User: The surface to cover is one face of a glyoxalase-like domain from Dermatophilaceae. Its strands present valines and phenylalanines along with a few charged residues, and the neighboring loops add arginines, aspartates, a histidine and prolines. The binder is a small helical protein of 72 residues.
Target sequence: MSDLTGMTIAINAGDTNEVLDFYTRVFGRGPDTAPMDDFLEWQISPGTWLQLSTGHDRPGANNARVRLEVADVEAAAERMRTAEVPIGDVVTVPDVVAFANFSDYWGNALGFYQLLTPRRLLTPEERAEQEREHEQHLADLAANNAEEEARPSINTDERLPSVPDDGSVIGKTGPTPGRLE
Starting binder sequence: RRMTRAQRRRLARSRRRAREIRDHPGEVSDGERSDFLRYLAMIIMSSGLNPDRRSDSDLSSEDVQEVLDIAQ

Backbone model:
Amino acid sequence: MSDLTGMTIAINAGDTNEVLDFYTRVFGRGPDTAPMDDFLEWQISPGTWLQLSTGHDRPGANNARVRLEVADVEAAAERMRTAEVPIGDVVTVPDVVAFANFSDYWGNALGFYQLLTPRRLLTPEERAEQEREHEQHLADLAANNAEEEARPSINTDERLPSVPDDGSVIGKTGPTPGRLE
Amino acid sequence: RRMTRAQRRRLARSRRRAREIRDHPGEVSDGERSDFLRYLAMIIMSSGLNPDRRSDSDLSSEDVQEVLDIAQ
């Protein structure tokens, strides 16, 4: 496997704001790429990435794919065939990426990929805008919680407790949907 | 086949972005166009070889192609 040049762990998650809150706390910064609102990536080290696909209703356990970066995905796929490792056909998205997916004997999702165009990092302006949008979300959540606490109660204690959005700090309720409505 | 709620949201978002690119070409940078293509590629790459573990937001190749055609 002398051709390996990187790794990307791709995982599915729920709400984008919960993902931003959780992983910004883990990494101490916002994502390094964000091609769409529901597609966020952090560069862990040169050649190593965590890739989040968000907005899933039921991200399950073992809902990940290990993507191995290679300089030549056709050569990597041929090495797998020679080693009698079953692998899918190489699929090429012109000017973007070529890849071949496979699974191990236990159903863990794997794949090789070859970037045809490098990832584009967010500019400092884009990064600042993303940070402002996330901060606005947390402020809106705080304002909603204050209104809920200030609302008069006519009945006894049958009202539902207020739970902060998943944008809350780590360790309160975890990265799950917390809002009723 | 019926789409999941997550699949419908992803398709709607993809269509909206494709229309923005089509309708406002001077307001979308080359980097933003490249980002959108990479996003669609990620969707294709995430399509499972393992049907028992299908993502609830995977789009079909036909849906992705429709989105690409809109962005022309």
């Amino acid at each position: 496997m002398s051709d390996l040049t990187g790794m990307t762990i791709a995982i599915n998650a729920g709400d984008t704001n919960e993902v931003l809150d959780f992983y910004t706390r883990v990494f101490g910064r916002g994502p390094d790429t964000a091609p769409m609102d529901d597609f966020l990536e952090w560069q862990i080290s040169p050649g190593t990435w965590l890739q989040l696909s968000t907005g899933h209703d039921r991200p399950g356990a073992n809902n990940a794919r290990v993507r191995l970066e290679v300089a030549d995905v056709e050569a990597a796929a041929e090495r797998m065939r020679t080693a009698e490792v079953p692998i899918g056909d190489v699929v090429t998205v012109p000017d973007v990426v070529a890849f071949a997916n496979f699974s191990d004997y236990w159903g863990n999702a794997l794949g090789f990929y070859q970037l045809l165009t490098p990832r584009r990092l967010l500019t400092p302006e884009e990064r600042a805008e993303q940070e402002r949008e996330h901060e606005q979300h947390l402020a809106d959540l705080a304002a909603n919680n204050a209104e809920e606490e200030a609302r008069p109660s006519i009945n006894t204690d049958e009202r539902l407790p207020s739970v902060p959005d998943d944008g809350s700090v780590i360790g309160k309720t975890g990265p799950t949907p917390g809002r009723l409505e | 086949r019926r789409m999941t709620r997550a699949q419908r949201r992803r398709l709607a978002r993809s269509r909206r972005r494709a229309r923005e690119i089509r309708d406002h070409p001077g307001e979308v940078s080359d980097g933003e166009r490249s980002d959108f293509l990479r996003y669609l590629a990620m969707i294709i790459m995430s399509s499972g070889l393992n049907p028992d573990r299908r993502s609830d937001s995977d789009l079909s190749s036909e849906d992705v192609q429709e989105v690409l055609d809109i962005a022309q």
What holds the two together at the outset?

Model: Everything here is computed, not measured: the complexes are predicted structures, and each design is judged by how favorable its modelled interface looks. In the starting model, helix 1 of the binder is basic. Arg5 and Arg9 form salt bridges with target Asp57, and Arg10 and Arg13 do so with target Asp38. Helix 2 supplies the greasy contacts: Phe36 on target Met36, Ala41 on Val93 and Val96, Met42 on Phe39, and Ile44 on Phe99. It also carries Asp35, paired with target Arg120, and Arg38, paired with target Glu41. The loop after it adds polar contacts, including Ser55 and Ser57 to target His56. This is the first reference.

User: Take p.Ala41Asn in helix 2 together with p.Ser55Thr in the loop. What happens?

Model: Predicted binding is greatly reduced, so the reference stays. Ala41 lies against target Val93 and Val96, while Ser55 hydrogen-bonds to Asn12 and His56. The variant's placement is too uncertain to read new contacts. A likely factor is polar Asn41 facing two valines, though the pair can't be separated.

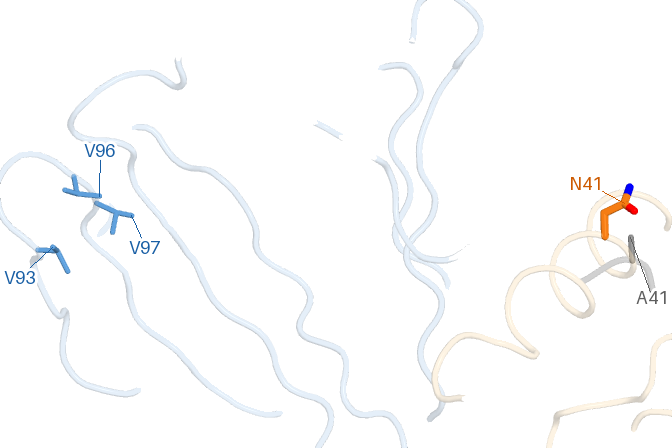
Binder p.Ala41Asn beside target Val93, Val96 and Val97, with the old side chain in gray, the new one in orange and target residues in blue. Dashes in these pictures mark polar contacts in a single prediction; some don't hold up in repeat predictions, and the text doesn't count them.

User: Next, two tyrosines in helix 2: p.Phe36Tyr and p.Arg38Tyr.

Model: The modelled interaction gets weaker, and neither replacement is kept. Phe36 sits on target Met36. Arg38 lies along Phe39 and Arg119 and forms a salt bridge with Glu41. Again the new pose can't be trusted in detail, but uncharged Tyr38 cannot make that salt bridge, which may contribute.

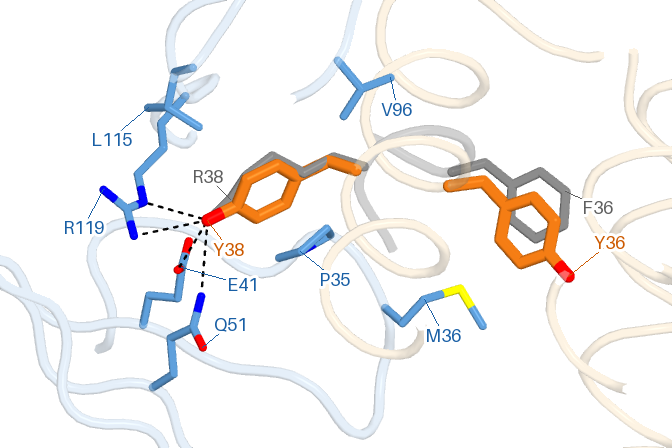
Binder p.Phe36Tyr and p.Arg38Tyr near target Met36, Glu41 and Arg119.

User: What about removing a charge from each helix, with p.Arg5Asn in helix 1 and p.Asp35Asn in helix 2?

Model: Predicted binding is reduced, and the reference is unchanged. Arg5 pairs with target Asp57; Asp35 pairs with Arg120 and also touches Pro35. Asparagine is neutral, so both salt bridges must go, a plausible reason for the loss. The model doesn't place the variant reliably enough to show what replaces them.

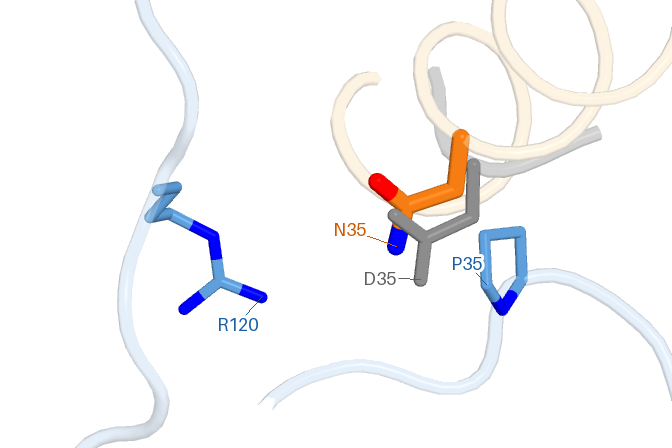
Binder p.Asp35Asn beside target Pro35 and Arg120.

User: Now p.Ile44Leu and p.Ser46Asn, both in helix 2, facing the strands.

Model: With these two, the modelled interaction gets stronger, and the design becomes the new reference. Leu44 still covers target Phe99, and Asn46 still hydrogen-bonds to Arg67, so each swap preserves its local chemistry. The binder shifts as a whole: Arg10 gains a hydrogen bond to the backbone of Thr54, while Arg9 loses its salt bridge with Asp57 and Arg53 its bond to the backbone of Gly107. These contacts don't clearly explain the gain.

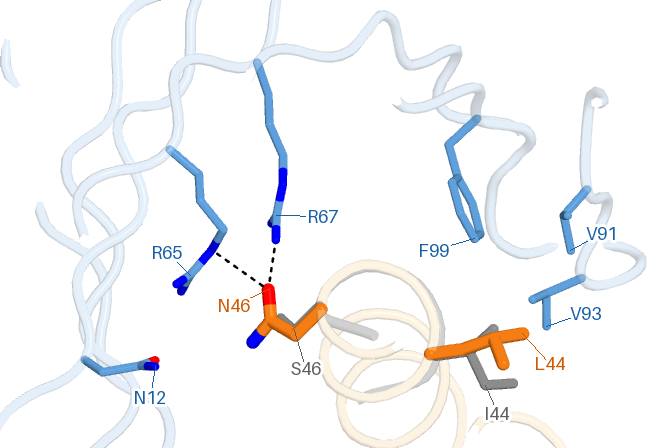
Binder p.Ile44Leu and p.Ser46Asn near target Arg67 and Phe99.

User: Starting from that reference, consider p.Arg53His and p.Ser57Thr in the loop. Neither original residue has a steady target contact now.

Model: Predicted binding is essentially unchanged, so the pair isn't carried forward. The contacts do look richer: His53 hydrogen-bonds to the backbone of target Gly107 and touches Asn108 and Ala109, and Thr57 reaches His56. Arg9 also recovers its salt bridge with Asp57. Added contacts evidently need not bring a better prediction.

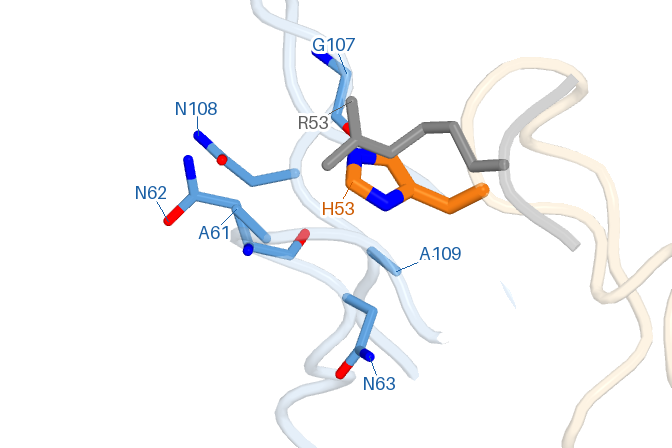
Binder p.Arg53His near target Gly107, Asn108 and Ala109.

User: Back in helix 2, what do p.Asp35Leu and p.Leu37His do?

Model: They leave the modelled interaction much weaker, and the reference stands. Leu35 still rests on target Pro35 but loses the salt bridge with Arg120, since it has no charge to offer. That probably matters. Position 37 makes only slight contact with the valines either way, and the pose shifts, so the blame can't be divided cleanly.

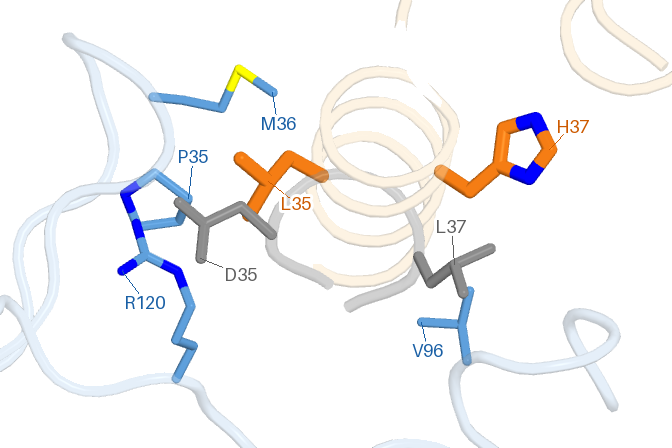
Binder p.Asp35Leu and p.Leu37His near target Pro35, Val96 and Arg120.

User: Suppose helix 2 takes p.Tyr39Phe while the loop takes p.Arg53Glu.

Model: Predicted binding is reduced by a wide margin; both are dropped. Tyr39 touches target Met36, Asp38 and Phe39 and hydrogen-bonds to Asp38. Phe39 keeps the contacts with Met36 and Phe39 of the target but, lacking a hydroxyl, loses the bond to Asp38. That loss is a reasonable suspect, because residue 53 has no steady contact before or after, though its charge reversal may also count.

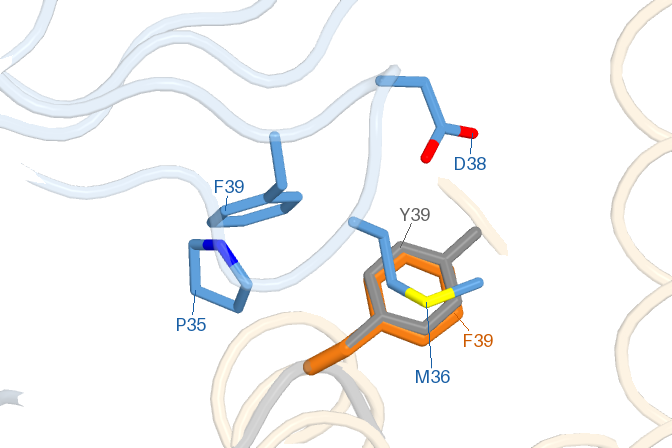
Binder p.Tyr39Phe beside target Met36, Asp38 and Phe39.

User: Here is a group of four: p.Ile43Leu in helix 2, then p.Pro51Glu, p.Arg53His and p.Ser57Thr in the loop.

Model: This time predicted binding is improved, and all four enter the new reference. Thr57 hydrogen-bonds to target Asn12 and His56 and lies against His56, while His53 sits on Ala109. Leu43 only grazes Phe39, and Glu51 touches nothing steadily. Since the 53 and 57 replacements alone made no difference, the gain seems to need at least one of the other two, but the contacts don't show how.

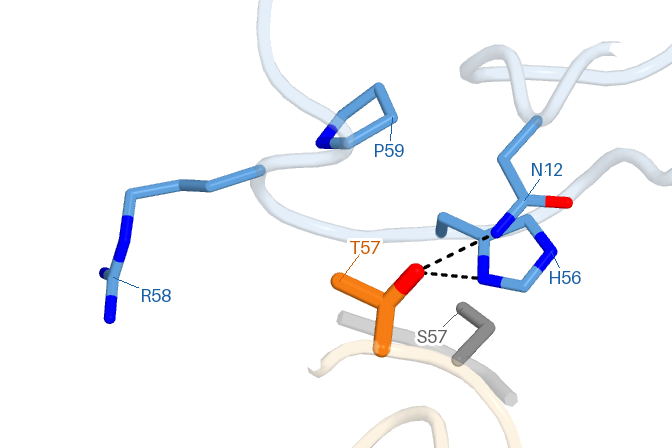
Binder p.Ser57Thr near target Asn12 and His56, with the old binder laid onto the new pose.

User: Position 41 again, this time larger and nonpolar: p.Ala41Leu, with p.Leu68Ile in helix 3.

Model: The modelled interaction becomes far weaker, and the reference holds. Ala41 lies on target Val93 and Val96, and Leu68 also touches Val93. No dependable pose emerges for the variant. Leucine's extra bulk may not fit where alanine does, but Ile68 changes the same neighborhood and could share responsibility.

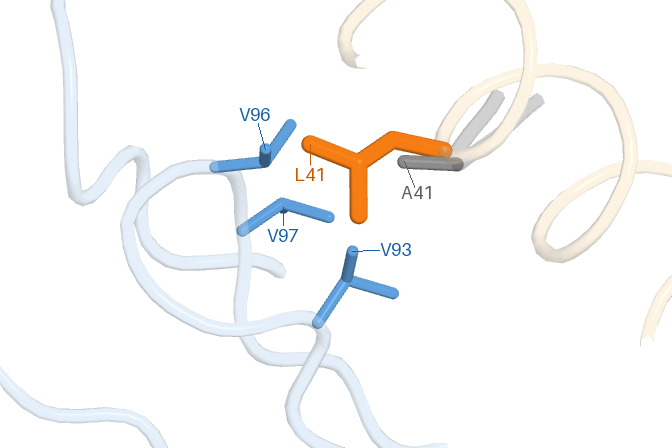
Binder p.Ala41Leu near target Val93, Val96 and Val97, with the variant laid onto the earlier design's pose.

User: And p.Ala6Glu in helix 1, p.Leu43Val in helix 2, and p.Arg54Glu with p.Thr57Ala in the loop?

Model: Together they make predicted binding much worse, so none is retained. Glu6 comes near target Asp38, where like charges should repel. Ala57 loses the hydrogen bonds to Asn12 and His56, Glu54 loses a faint contact with Asn62, and Val43 still only brushes Phe39. Tyr39 of the binder also loses Asp38. Four simultaneous changes leave no single culprit.

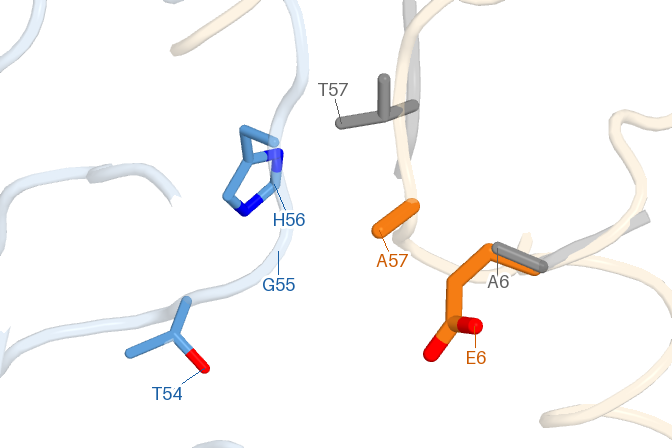
Binder p.Ala6Glu and p.Thr57Ala near target Thr54, Gly55 and His56, with the old binder laid onto the new pose.

User: Try two basic positions: p.Arg5His in helix 1 and p.Arg38Asp in helix 2.

Model: A large drop follows in the modelled interaction, and the reference remains. Residue 5 makes a slight contact with target Asp57 in both versions. Arg38 lies against Val96 in the reference; shorter, acidic Asp38 only skims Val96 and Arg120, which may cost useful coverage. Thr57 also loses its contacts with His56, so the effect isn't purely local.

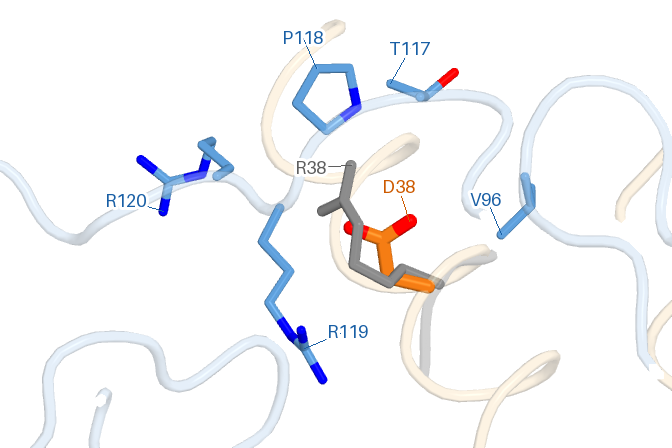
Binder p.Arg38Asp near target Val96, Arg119 and Arg120.

User: Could a small polar residue serve at 35? The design is p.Asp35Ser with p.Arg54Glu.

Model: Predicted binding is again strongly reduced, and neither replacement stays. Ser35 still touches target Pro35 and even hydrogen-bonds to Arg120, but it carries no charge for a salt bridge. That difference may matter. Glu54 gives up a faint contact with Asn62, and Thr57 loses His56. A new salt bridge from Glu51 to Arg65 doesn't rescue the prediction.

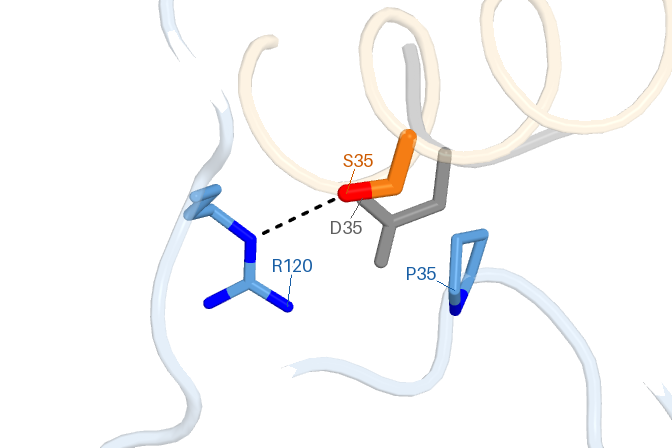
Binder p.Asp35Ser beside target Pro35 and Arg120.

User: Then p.Asp35Val in helix 2, plus p.Asn50Asp in the loop.

Model: The modelled interaction is much weaker, leaving the reference in place. Val35 merely grazes target Arg120, having lost both the salt bridge and the contact with Pro35. Asp50 gives up the hydrogen bond that Asn50 makes to Ser103. Either loss could contribute; the first fits valine's lack of charge.

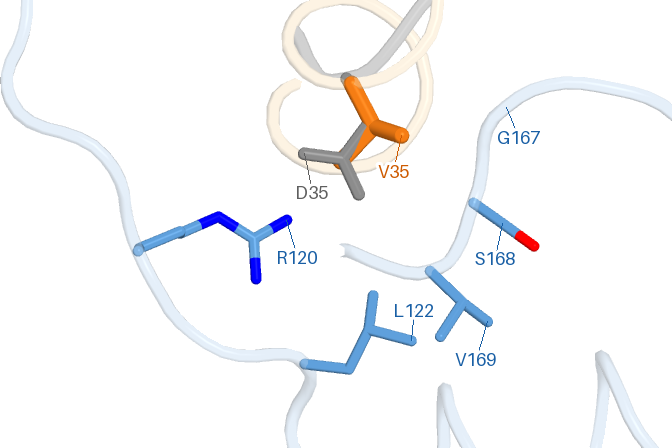
Binder p.Asp35Val near target Arg120 and Leu122, with the old binder laid onto the new pose.

User: What follows from p.Met42Thr in helix 2 and p.His53Ser in the loop?

Model: Much poorer predicted binding, so the reference is kept. Thr42 still touches target Phe39, but it is smaller and more polar than methionine and may cover that ring less well. Ser53 swaps Ala109 for Asn62. The pose moves and Thr57 loses His56, so the two replacements can't be judged apart.

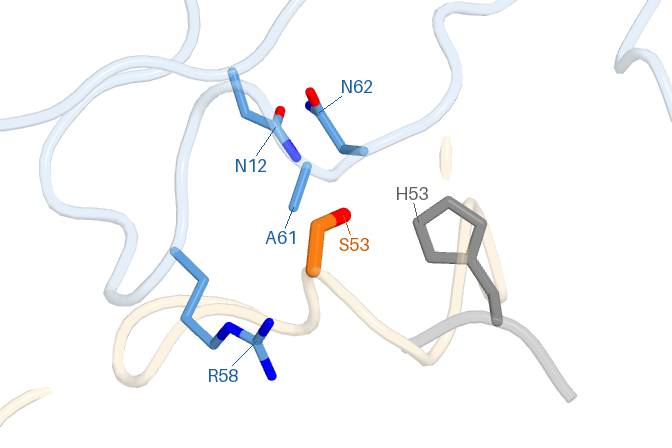
Binder p.His53Ser near target Asn62, with the old binder laid onto the new pose.

User: Consider p.Ala6Gly in helix 1 with p.Phe36Ile in helix 2.

Model: Predicted binding is sharply reduced, and both are set aside. Ile36 still sits on target Met36, though without an aromatic ring. Gly6 loses a slight contact with Gly55 and Asp57. The shifted pose even gains a salt bridge between Glu51 and Arg65, so the listed contacts don't account for so large a fall.

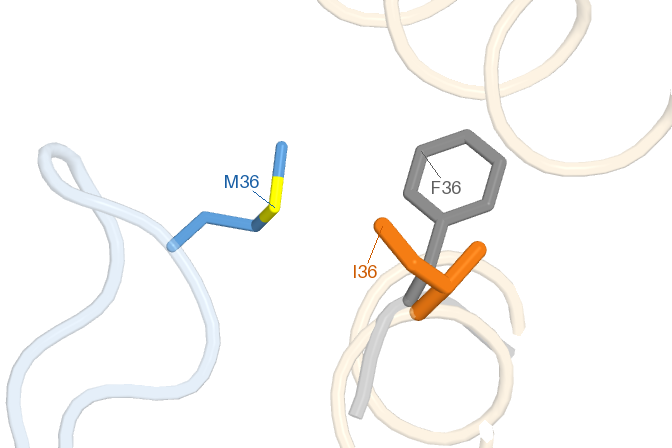
Binder p.Phe36Ile beside target Met36.

User: Now two like-for-like charge swaps in helix 2, p.Asp30Glu and p.Arg33Lys, at positions that don't steadily touch the target.

Model: The modelled interaction gets stronger, and this design becomes the reference. Glu30 and Lys33 still make no steady contact. Elsewhere, Leu37 settles on target Val96 as Ala41 leaves it, and Asp56 hydrogen-bonds to the backbone of Asp57 despite the like charges nearby. These small rearrangements don't really explain the improvement.

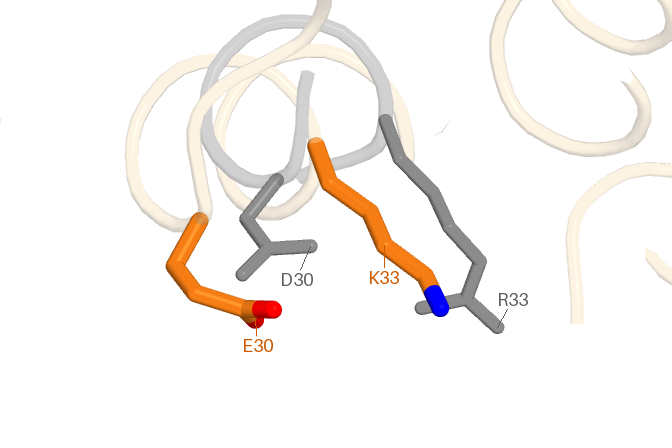
Binder p.Asp30Glu and p.Arg33Lys, with no target residue close enough to be drawn.

User: Which design is best overall, and how does it compare with the start?

Model: It is this last one, whose predicted binding is greatly improved over the starting design. It combines p.Asp30Glu, p.Arg33Lys, p.Ile43Leu, p.Ile44Leu, p.Ser46Asn, p.Pro51Glu, p.Arg53His and p.Ser57Thr.
Final binder sequence: RRMTRAQRRRLARSRRRAREIRDHPGEVSEGEKSDFLRYLAMLLMNSGLNEDHRSDTDLSSEDVQEVLDIAQ

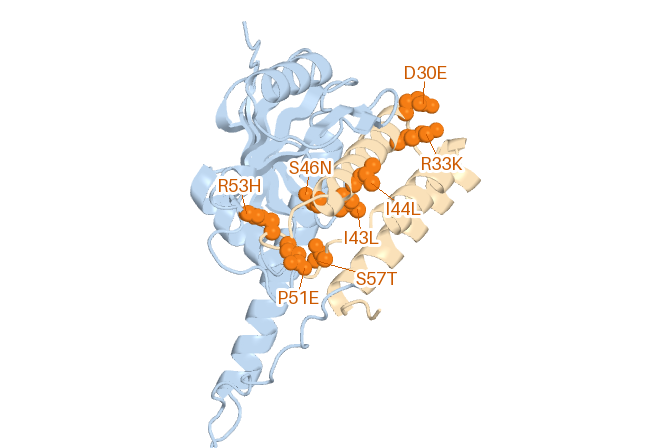
The whole final complex, with the target in pale blue, the binder in pale orange, and side chains that differ from the start as orange spheres.

User: So what does this target want from a binder?

Model: The predictions favor a basic helix 1, with Arg9, Arg10 and Arg13 facing target Asp57 and Asp38; an acid added at position 6 sits badly with that, though it was tried only within a group. In helix 2, position 35 favors aspartate opposite Arg120: asparagine, leucine, serine and valine all do worse, each alongside another change. Position 41 favors small, nonpolar alanine against the valines, since both polar asparagine and bulky leucine accompany large losses.

Phe36 on target Met36, Arg38 near Glu41, Tyr39 at Asp38 and Met42 on Phe39 also look worth keeping, with the same caution about paired changes. Leucine at 44 against Phe99 and asparagine at 46 with Arg67 are favored as a pair. In the loop, Thr57 suits His56 and His53 suits the stretch around Gly107 to Ala109, but they help only in wider company. What to avoid, then, is losing charge opposite Arg120, putting polarity or bulk against the valines, and counting contacts as proof: some gains have no visible cause, and whether any of these designs really binds is unknown.